The target is a GatB/Yqey domain-containing protein, possibly a single domain of it. Its binding site is a helical surface on which methionines and other nonpolar residues lie among charged and polar side chains.

Target sequence: MIKTIKDDMKQAMRDKNKVKLSTLRMLIASTEKERIASKVEELSSEAVITCINRELKAIGQEIEGLVLAGRDTSSQEEQKEILMEYLPKQLTEEEIAEKVREATATAPNMGLAMKQLSAELKGKADMSLVSKLVKEAFSK

Starting design, an 81-residue helical minibinder: SLRRAYRSIRRKLSGYSPEIQALAREAFRIFPEAAREGPSEPMEEVIIKGMAYLMIAAARSGNPRIEVLVRNYARAFLDAQ

Predicted starting complex, target first:
Amino acid sequence: MIKTIKDDMKQAMRDKNKVKLSTLRMLIASTEKERIASKVEELSSEAVITCINRELKAIGQEIEGLVLAGRDTSSQEEQKEILMEYLPKQLTEEEIAEKVREATATAPNMGLAMKQLSAELKGKADMSLVSKLVKEAFSK
Amino acid sequence: SLRRAYRSIRRKLSGYSPEIQALAREAFRIFPEAAREGPSEPMEEVIIKGMAYLMIAAARSGNPRIEVLVRNYARAFLDAQ
């Protein structure tokens, strides 16, 4: 996984794609930080995914600040899309809603529904949305 | 500016453990050389390693404001290359 990201960074440099180059350079620096701190020769795919999600969180906070300031967010939105290409396929809101309906139809309470959904969907879905939809299902 | 951001980060980290200061010194030894050399694939690896050391120093400080400052510095430095 990290080799592909490094190769893509080198290609972005050759392509003079400034936004992609900047995005991947920051990600690679974050992964190198974790590799050195963890004293491993190579990060696992899970560790690289953790670094990606950490970067996405930081960019999201930047976007929030820019929106409040009434400033352009297009570069930051592009950075998010670039990083998301390296993540495992994410379920859409519609697909998440379907999974929640299935789990809440059979689970006796919110806790069991969340346990089942977390086991199935963690890493593939927005767990904040999952939690919201479970709450709504049991509030009816 | 990058120079001002660099000085601010160095000043803030100077109050931390010798280990944290050593990581920051190693990172800041690298950056002037990399800036003079200009962009290349070999120099890219050197720059990335320097940023990684600085990010480790920031993380070990336990201070979230220093981590934000270092992230912003890293982005600005890399984009200026």

All structures and binding outcomes are computational estimates, and none has been measured. Each mutant is made from and compared with the baseline, the best design up to that point. Residues belong to the binder unless identified as the target's.

## Mutant 1: A59I and R71E

The verdict on A59I with R71E is a large predicted loss. In the baseline, A59 on helix 3 grazes target K33, while R71 on helix 4 forms salt bridges with target E55 and E62. The mutant cannot be placed reliably on the target. Glutamate would plausibly repel that acidic pair, although crowding by the isoleucine may also contribute.

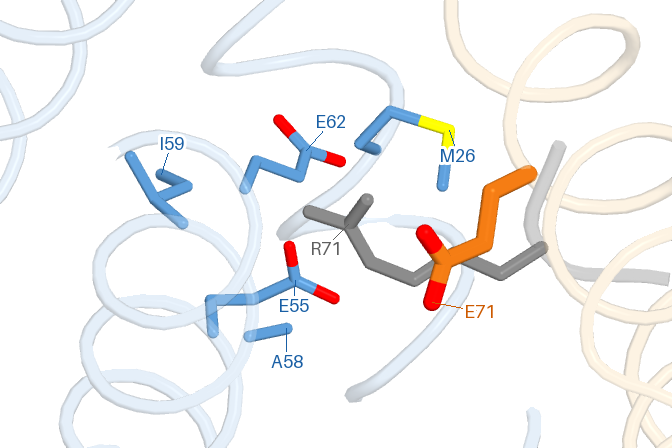
R71E, overlaid on the baseline pose, is shown with the old side chain in gray, the new one in orange and target M26, E55, A58, I59 and E62 in blue. Only one of the repeated predictions is pictured each time, with dashes for its possible hydrogen bonds; a bond that most other predictions lack is treated as absent in the text.

## Mutant 2: I47L

The I47L variant shows no real gain or loss in predicted binding. Neither isomer makes a lasting target contact from this helix 3 position, and the baseline stands.

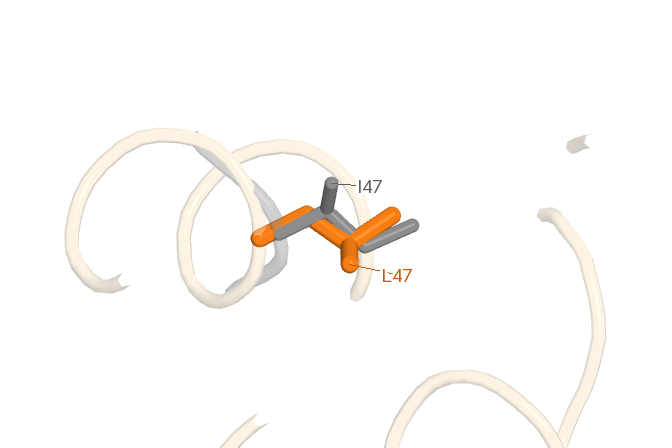
I47L is shown with no target residue close enough to draw.

## Mutant 3: E44D and M55R

Combining E44D and M55R probably gives a worse binder, according to the prediction. On helix 3, D44 keeps the salt bridge to target R25 but loses the packing against target M9 and R25. R55 stays against target K33 and trades contact with target A29 for a salt bridge to target E55. Lost nonpolar contact at either position could outweigh the new charge pair. Neither mutation is kept.

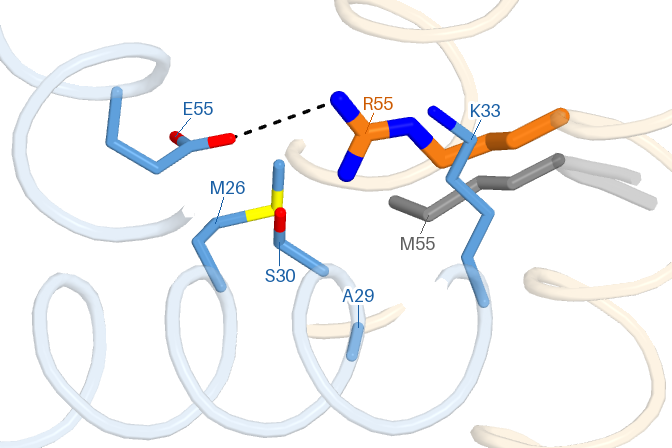
M55R is shown with target M26, A29, S30, K33 and E55.

## Mutant 4: D79E

For D79E, the computed verdict is neutral. D79 on helix 4 hydrogen-bonds to target S22, whereas the longer glutamate only brushes target S22 and Q79. Target R25 exchanges a hydrogen bond with the binder's L78 backbone for one with binder Q81, and M55 gains contact with target M26. These changes may cancel out, and D79 stays.

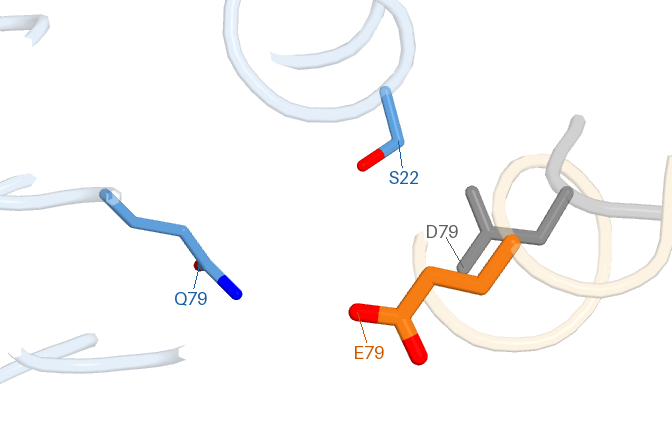
D79E is shown beside target S22 and Q79.

## Mutant 5: E44D and E45D

The variant with E44D and E45D is predicted to bind about as well as the baseline and is not adopted. D44 again retains only the salt bridge to target R25, and position 45 has no stable contact in either form. Because E44D is tolerated here, M55R becomes the likelier cause of the loss in mutant 3.

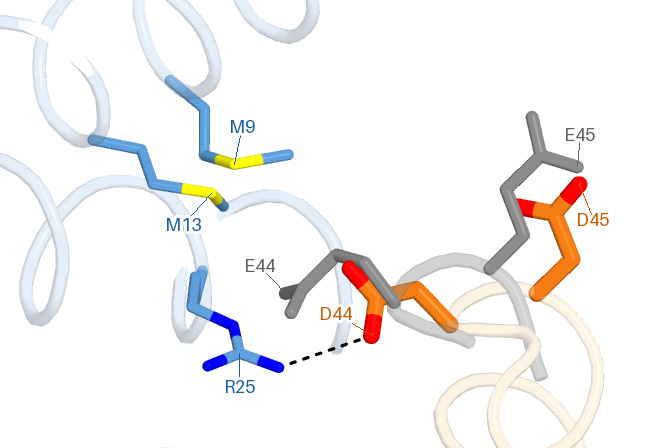
E44D and E45D are shown with target M9, M13 and R25.

## Mutant 6: Y6E

Y6E is expected to make a better binder and enters the baseline. Position 6 lies on helix 1, where neither tyrosine nor glutamate consistently touches the target. Elsewhere, R71 gains packing against target M26. The effect appears indirect, and the contacts do not show how it arises.

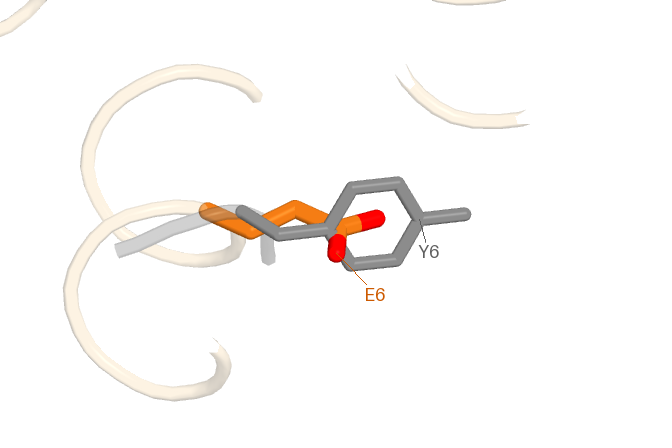
Y6E is shown with no target residue within drawing range.

## Mutant 7: R71S

R71S registers a predicted loss and is set aside. Arginine lies against target M26 and A58 and pairs with target E55 and E62, while serine retains only a faint contact with target M26. It presumably lacks both the reach and the positive charge that suit this acidic patch.

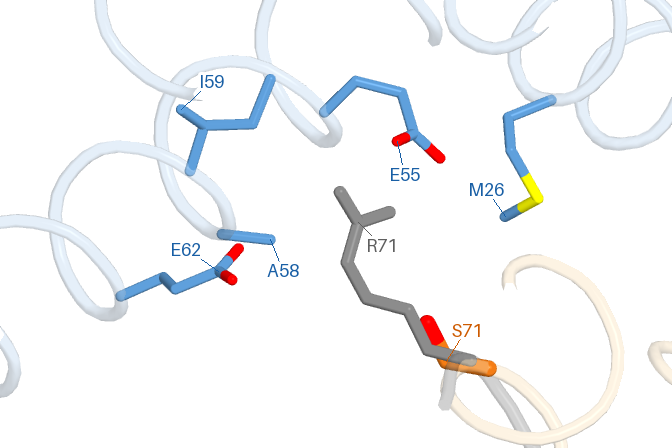
R71S is shown with target M26, E55, A58 and E62.

## Mutant 8: E41Q

The E41Q variant leaves modelled binding about the same. E41 on helix 3 rests against target K10, which glutamine only skims, and E44 loses its contact with target M9. The negative charge at position 41 thus seems dispensable, but the baseline is unchanged.

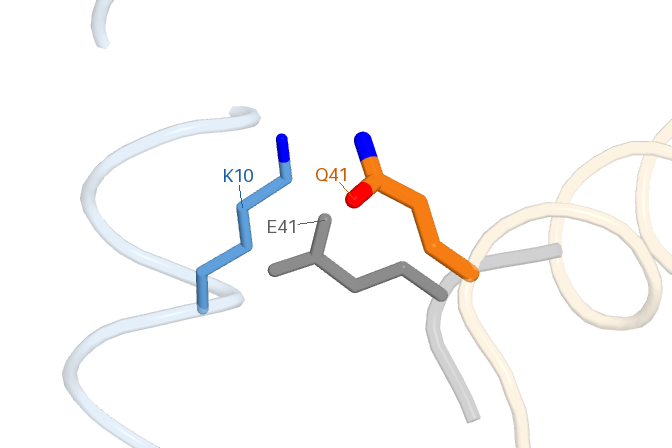
E41Q is shown beside target K10.

## Mutant 9: E41N

E41N is predicted to give a far worse binder and is rejected. No dependable bound structure emerges, so the fate of the contact with target K10 is unknown. Charge loss alone is an unlikely cause, since glutamine is tolerated. Asparagine's shorter reach or lower helix propensity may matter.

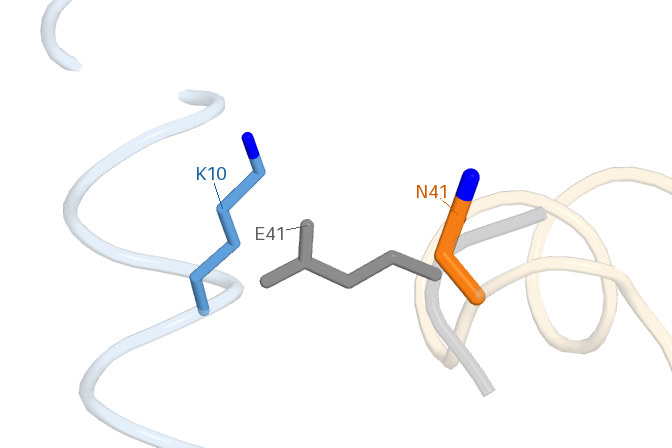
E41N, overlaid on the baseline pose, is shown with target K10.

## Mutant 10: R71L

The computed result for R71L is a large loss. Leucine gives up the salt bridges to target E55 and E62 and the packing against target A58, and scarcely reaches target M26. I48 also loses contact with target A29. A purely nonpolar side chain appears to be a poor substitute, and arginine stays.

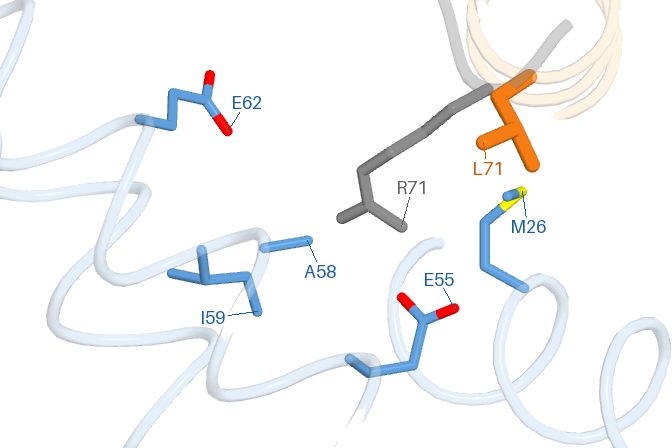
R71L is shown with target M26, E55, A58 and E62.

## Mutant 11: E41Y

The E41Y variant is roughly level with the baseline in predicted binding and is not carried forward. Tyrosine loses the contact with target K10 and forms no persistent replacement, while I56 picks up target A37. Lost contact with target K10 is therefore unlikely to explain the asparagine result by itself.

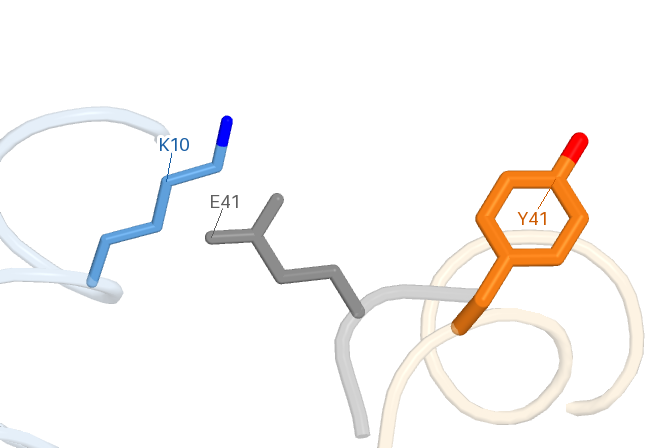
E41Y is shown with target K10.

## Mutant 12: A52Y

A52Y is expected to bind far worse and is discarded. A52 on helix 3 sits against target E32 and K33, and with tyrosine there the binder has no reliable placement. The helices probably approach too closely at this point to admit an aromatic ring.

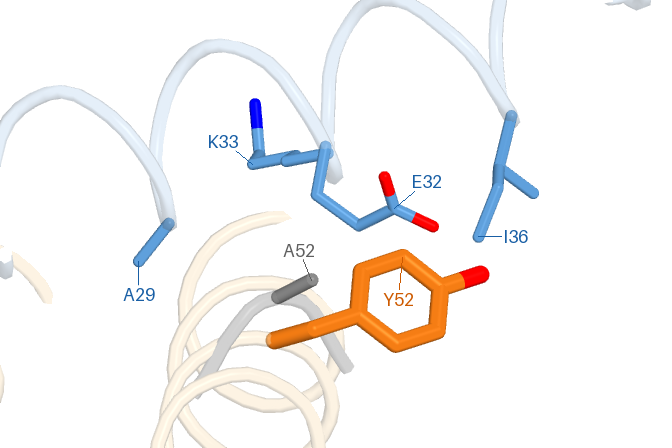
A52Y is shown with target A29, E32, K33 and I36.

## Mutant 13: I48S and L78V

The verdict on I48S with L78V is a predicted loss, and neither is kept. I48 on helix 3 covers target I28, A29 and E32, whereas serine only grazes the first two. On helix 4, position 78 moves from target R25 and M26 to target K18, L21 and S22.

The binder appears to shift: P39 and E44 gain target M13 and I47 gains target R25, while A52, Y53 and M55 lose target K33, I36 and A29, respectively. Removal of a hydrophobic anchor at position 48 is a plausible cause, but the two effects cannot be separated.

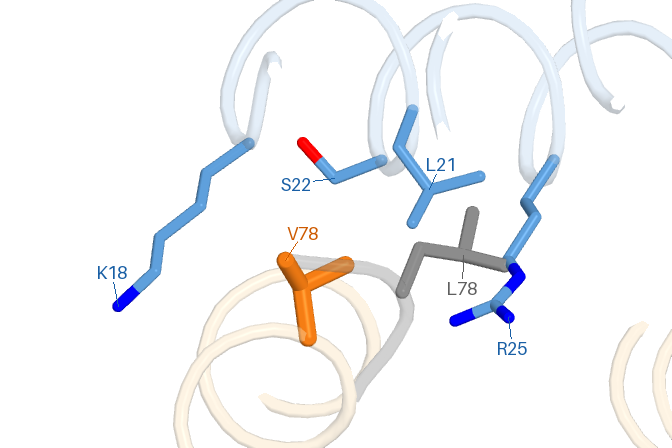
L78V is shown with target K18, L21, S22 and R25, with the baseline binder overlaid on the new pose.

## Mutant 14: R75Y

The R75Y variant brings no clear change in computed binding, so R75 stays. This helix 4 arginine hydrogen-bonds to target S22 and Q79. Tyrosine instead lies against target S22, M26 and Q79 and hydrogen-bonds to target E55. Elsewhere, M55 gains target M26 as R71 loses it, and Y53 loses target I36. The two sets of contacts seem to be of similar value.

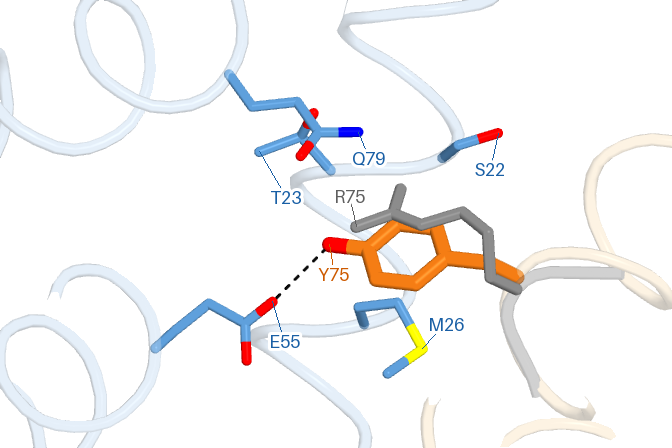
R75Y is shown with target S22, T23, M26, E55 and Q79.

## Mutant 15: R71F

R71F is modelled as a far worse binder and is dropped. No trustworthy pose is obtained, but phenylalanine cannot replace arginine's salt bridges to target E55 and E62. Small polar, aliphatic and aromatic replacements all fall short, which suggests a need for positive charge on a long, flexible side chain.

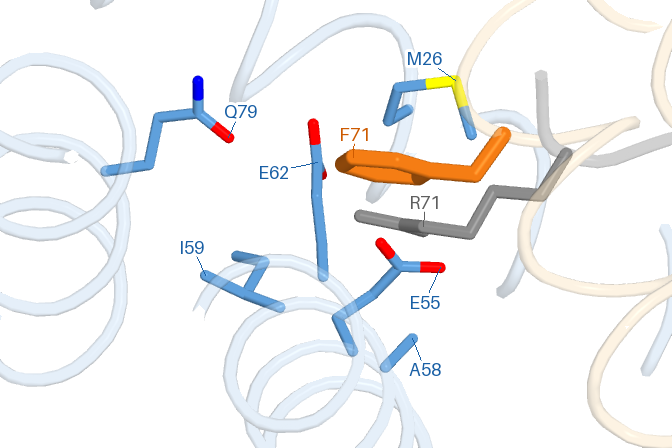
R71F is shown with target M26, E55, A58, E62 and Q79.

## Mutant 16: I47L and I56L

I47L with I56L yields a predicted gain, and both join the baseline. On helix 3, L56 keeps the contacts with target K33 and I36 and adds target A37. L47 gives up a marginal contact with target R25, and L78 loses target M26. Leucine may fit the target helix better at position 56, given that I47L alone is neutral in mutant 2, but I56L is not tested by itself.

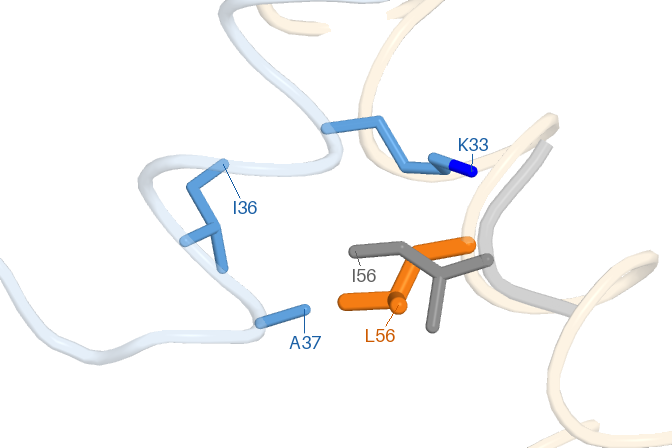
I56L is shown with target K33, I36 and A37.

## Mutant 17: L78E

The L78E variant is predicted to bind the target better and becomes the baseline. Leucine lies against target R25 and makes a backbone hydrogen bond with it, whereas glutamate contacts and hydrogen-bonds to target S22. E41, I48 and M51 gain packing against target M13, M9 and M26, respectively. E44 stops packing against target M9 and R25, and L56 leaves target I36. The benefit may come from pairing a carboxylate with the serine, from the rearranged methionine contacts, or from both.

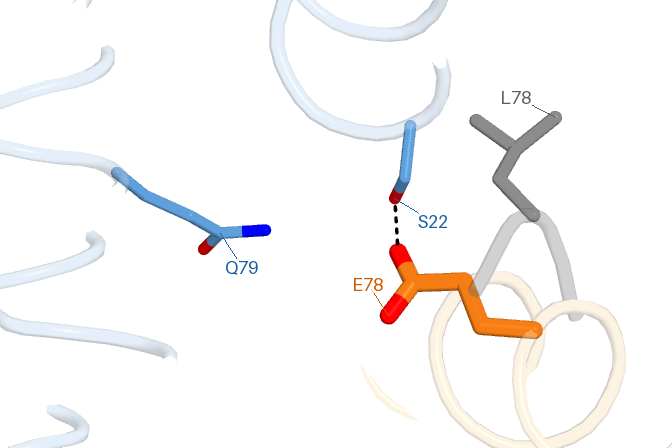
L78E is shown with target S22 and Q79, with the previous binder overlaid on the new pose.

## Mutant 18: A74G

A74G is expected to weaken binding and is not kept. A74 on helix 4 rests against target M26, and glycine makes no stable contact. Losing the methyl group probably costs nonpolar packing and may also loosen the helix.

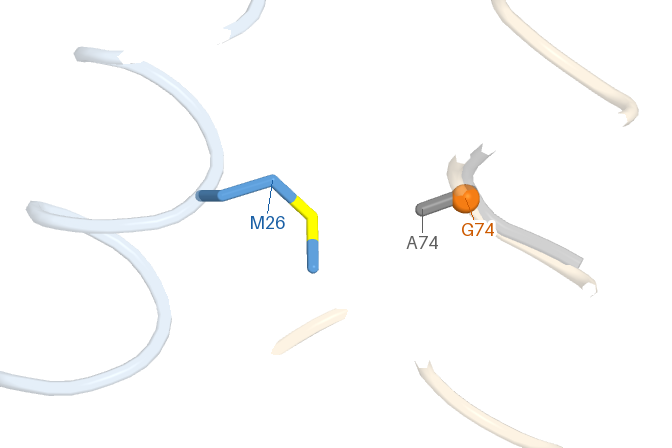
A74G is shown beside target M26.

## Final design and target preferences

The best design carries Y6E, I47L, I56L and L78E. It is predicted to bind far better than the starting design, and its interface is modelled with confidence.

Final sequence: SLRRAERSIRRKLSGYSPEIQALAREAFRIFPEAAREGPSEPMEEVLIKGMAYLMLAAARSGNPRIEVLVRNYARAFEDAQ

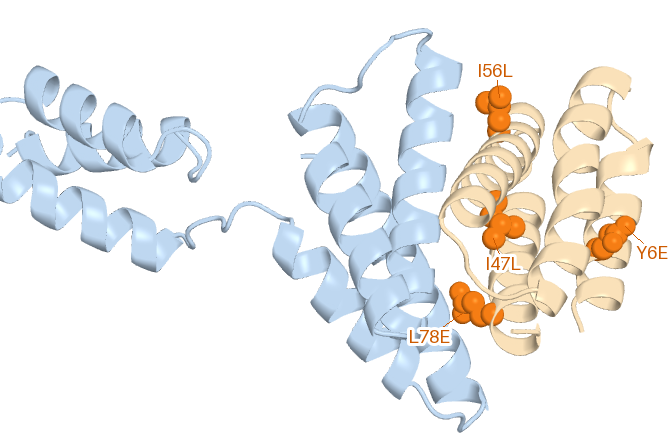
The final complex is shown with the target in pale blue, the binder in pale orange and the side chains that differ from the start as orange spheres.

The predictions favor a nonpolar face on helices 3 and 4 that covers the target helix from M26 to I36. Binder I48 meets target M9, I28 and A29, binder M51 and M55 share target M26 and A29, and binder Y53 and L56 reach target I36 and K33, respectively. Alanine suits the close approaches at positions 52 and 74. E6 and L47 are carried along without lasting target contacts of their own.

Around this core, the predictions favor complementary polar groups. The clearest preference is for arginine at position 71, facing the target's acidic patch. In the final model it pairs with target E55, while R75 pairs with target E62. An acidic residue at position 44 complements target R25, and glutamate at position 78 suits target S22. E41 ends up paired with target R14, although on an earlier baseline position 41 accepts glutamine or tyrosine and position 75 accepts tyrosine.

The predictions argue against removing the positive charge at position 71, and against a bulky ring at 52, glycine at 74 or asparagine at 41. Arginine at 55 and the combination of serine at 48 with valine at 78 also look unfavorable, though that evidence comes only from double mutants.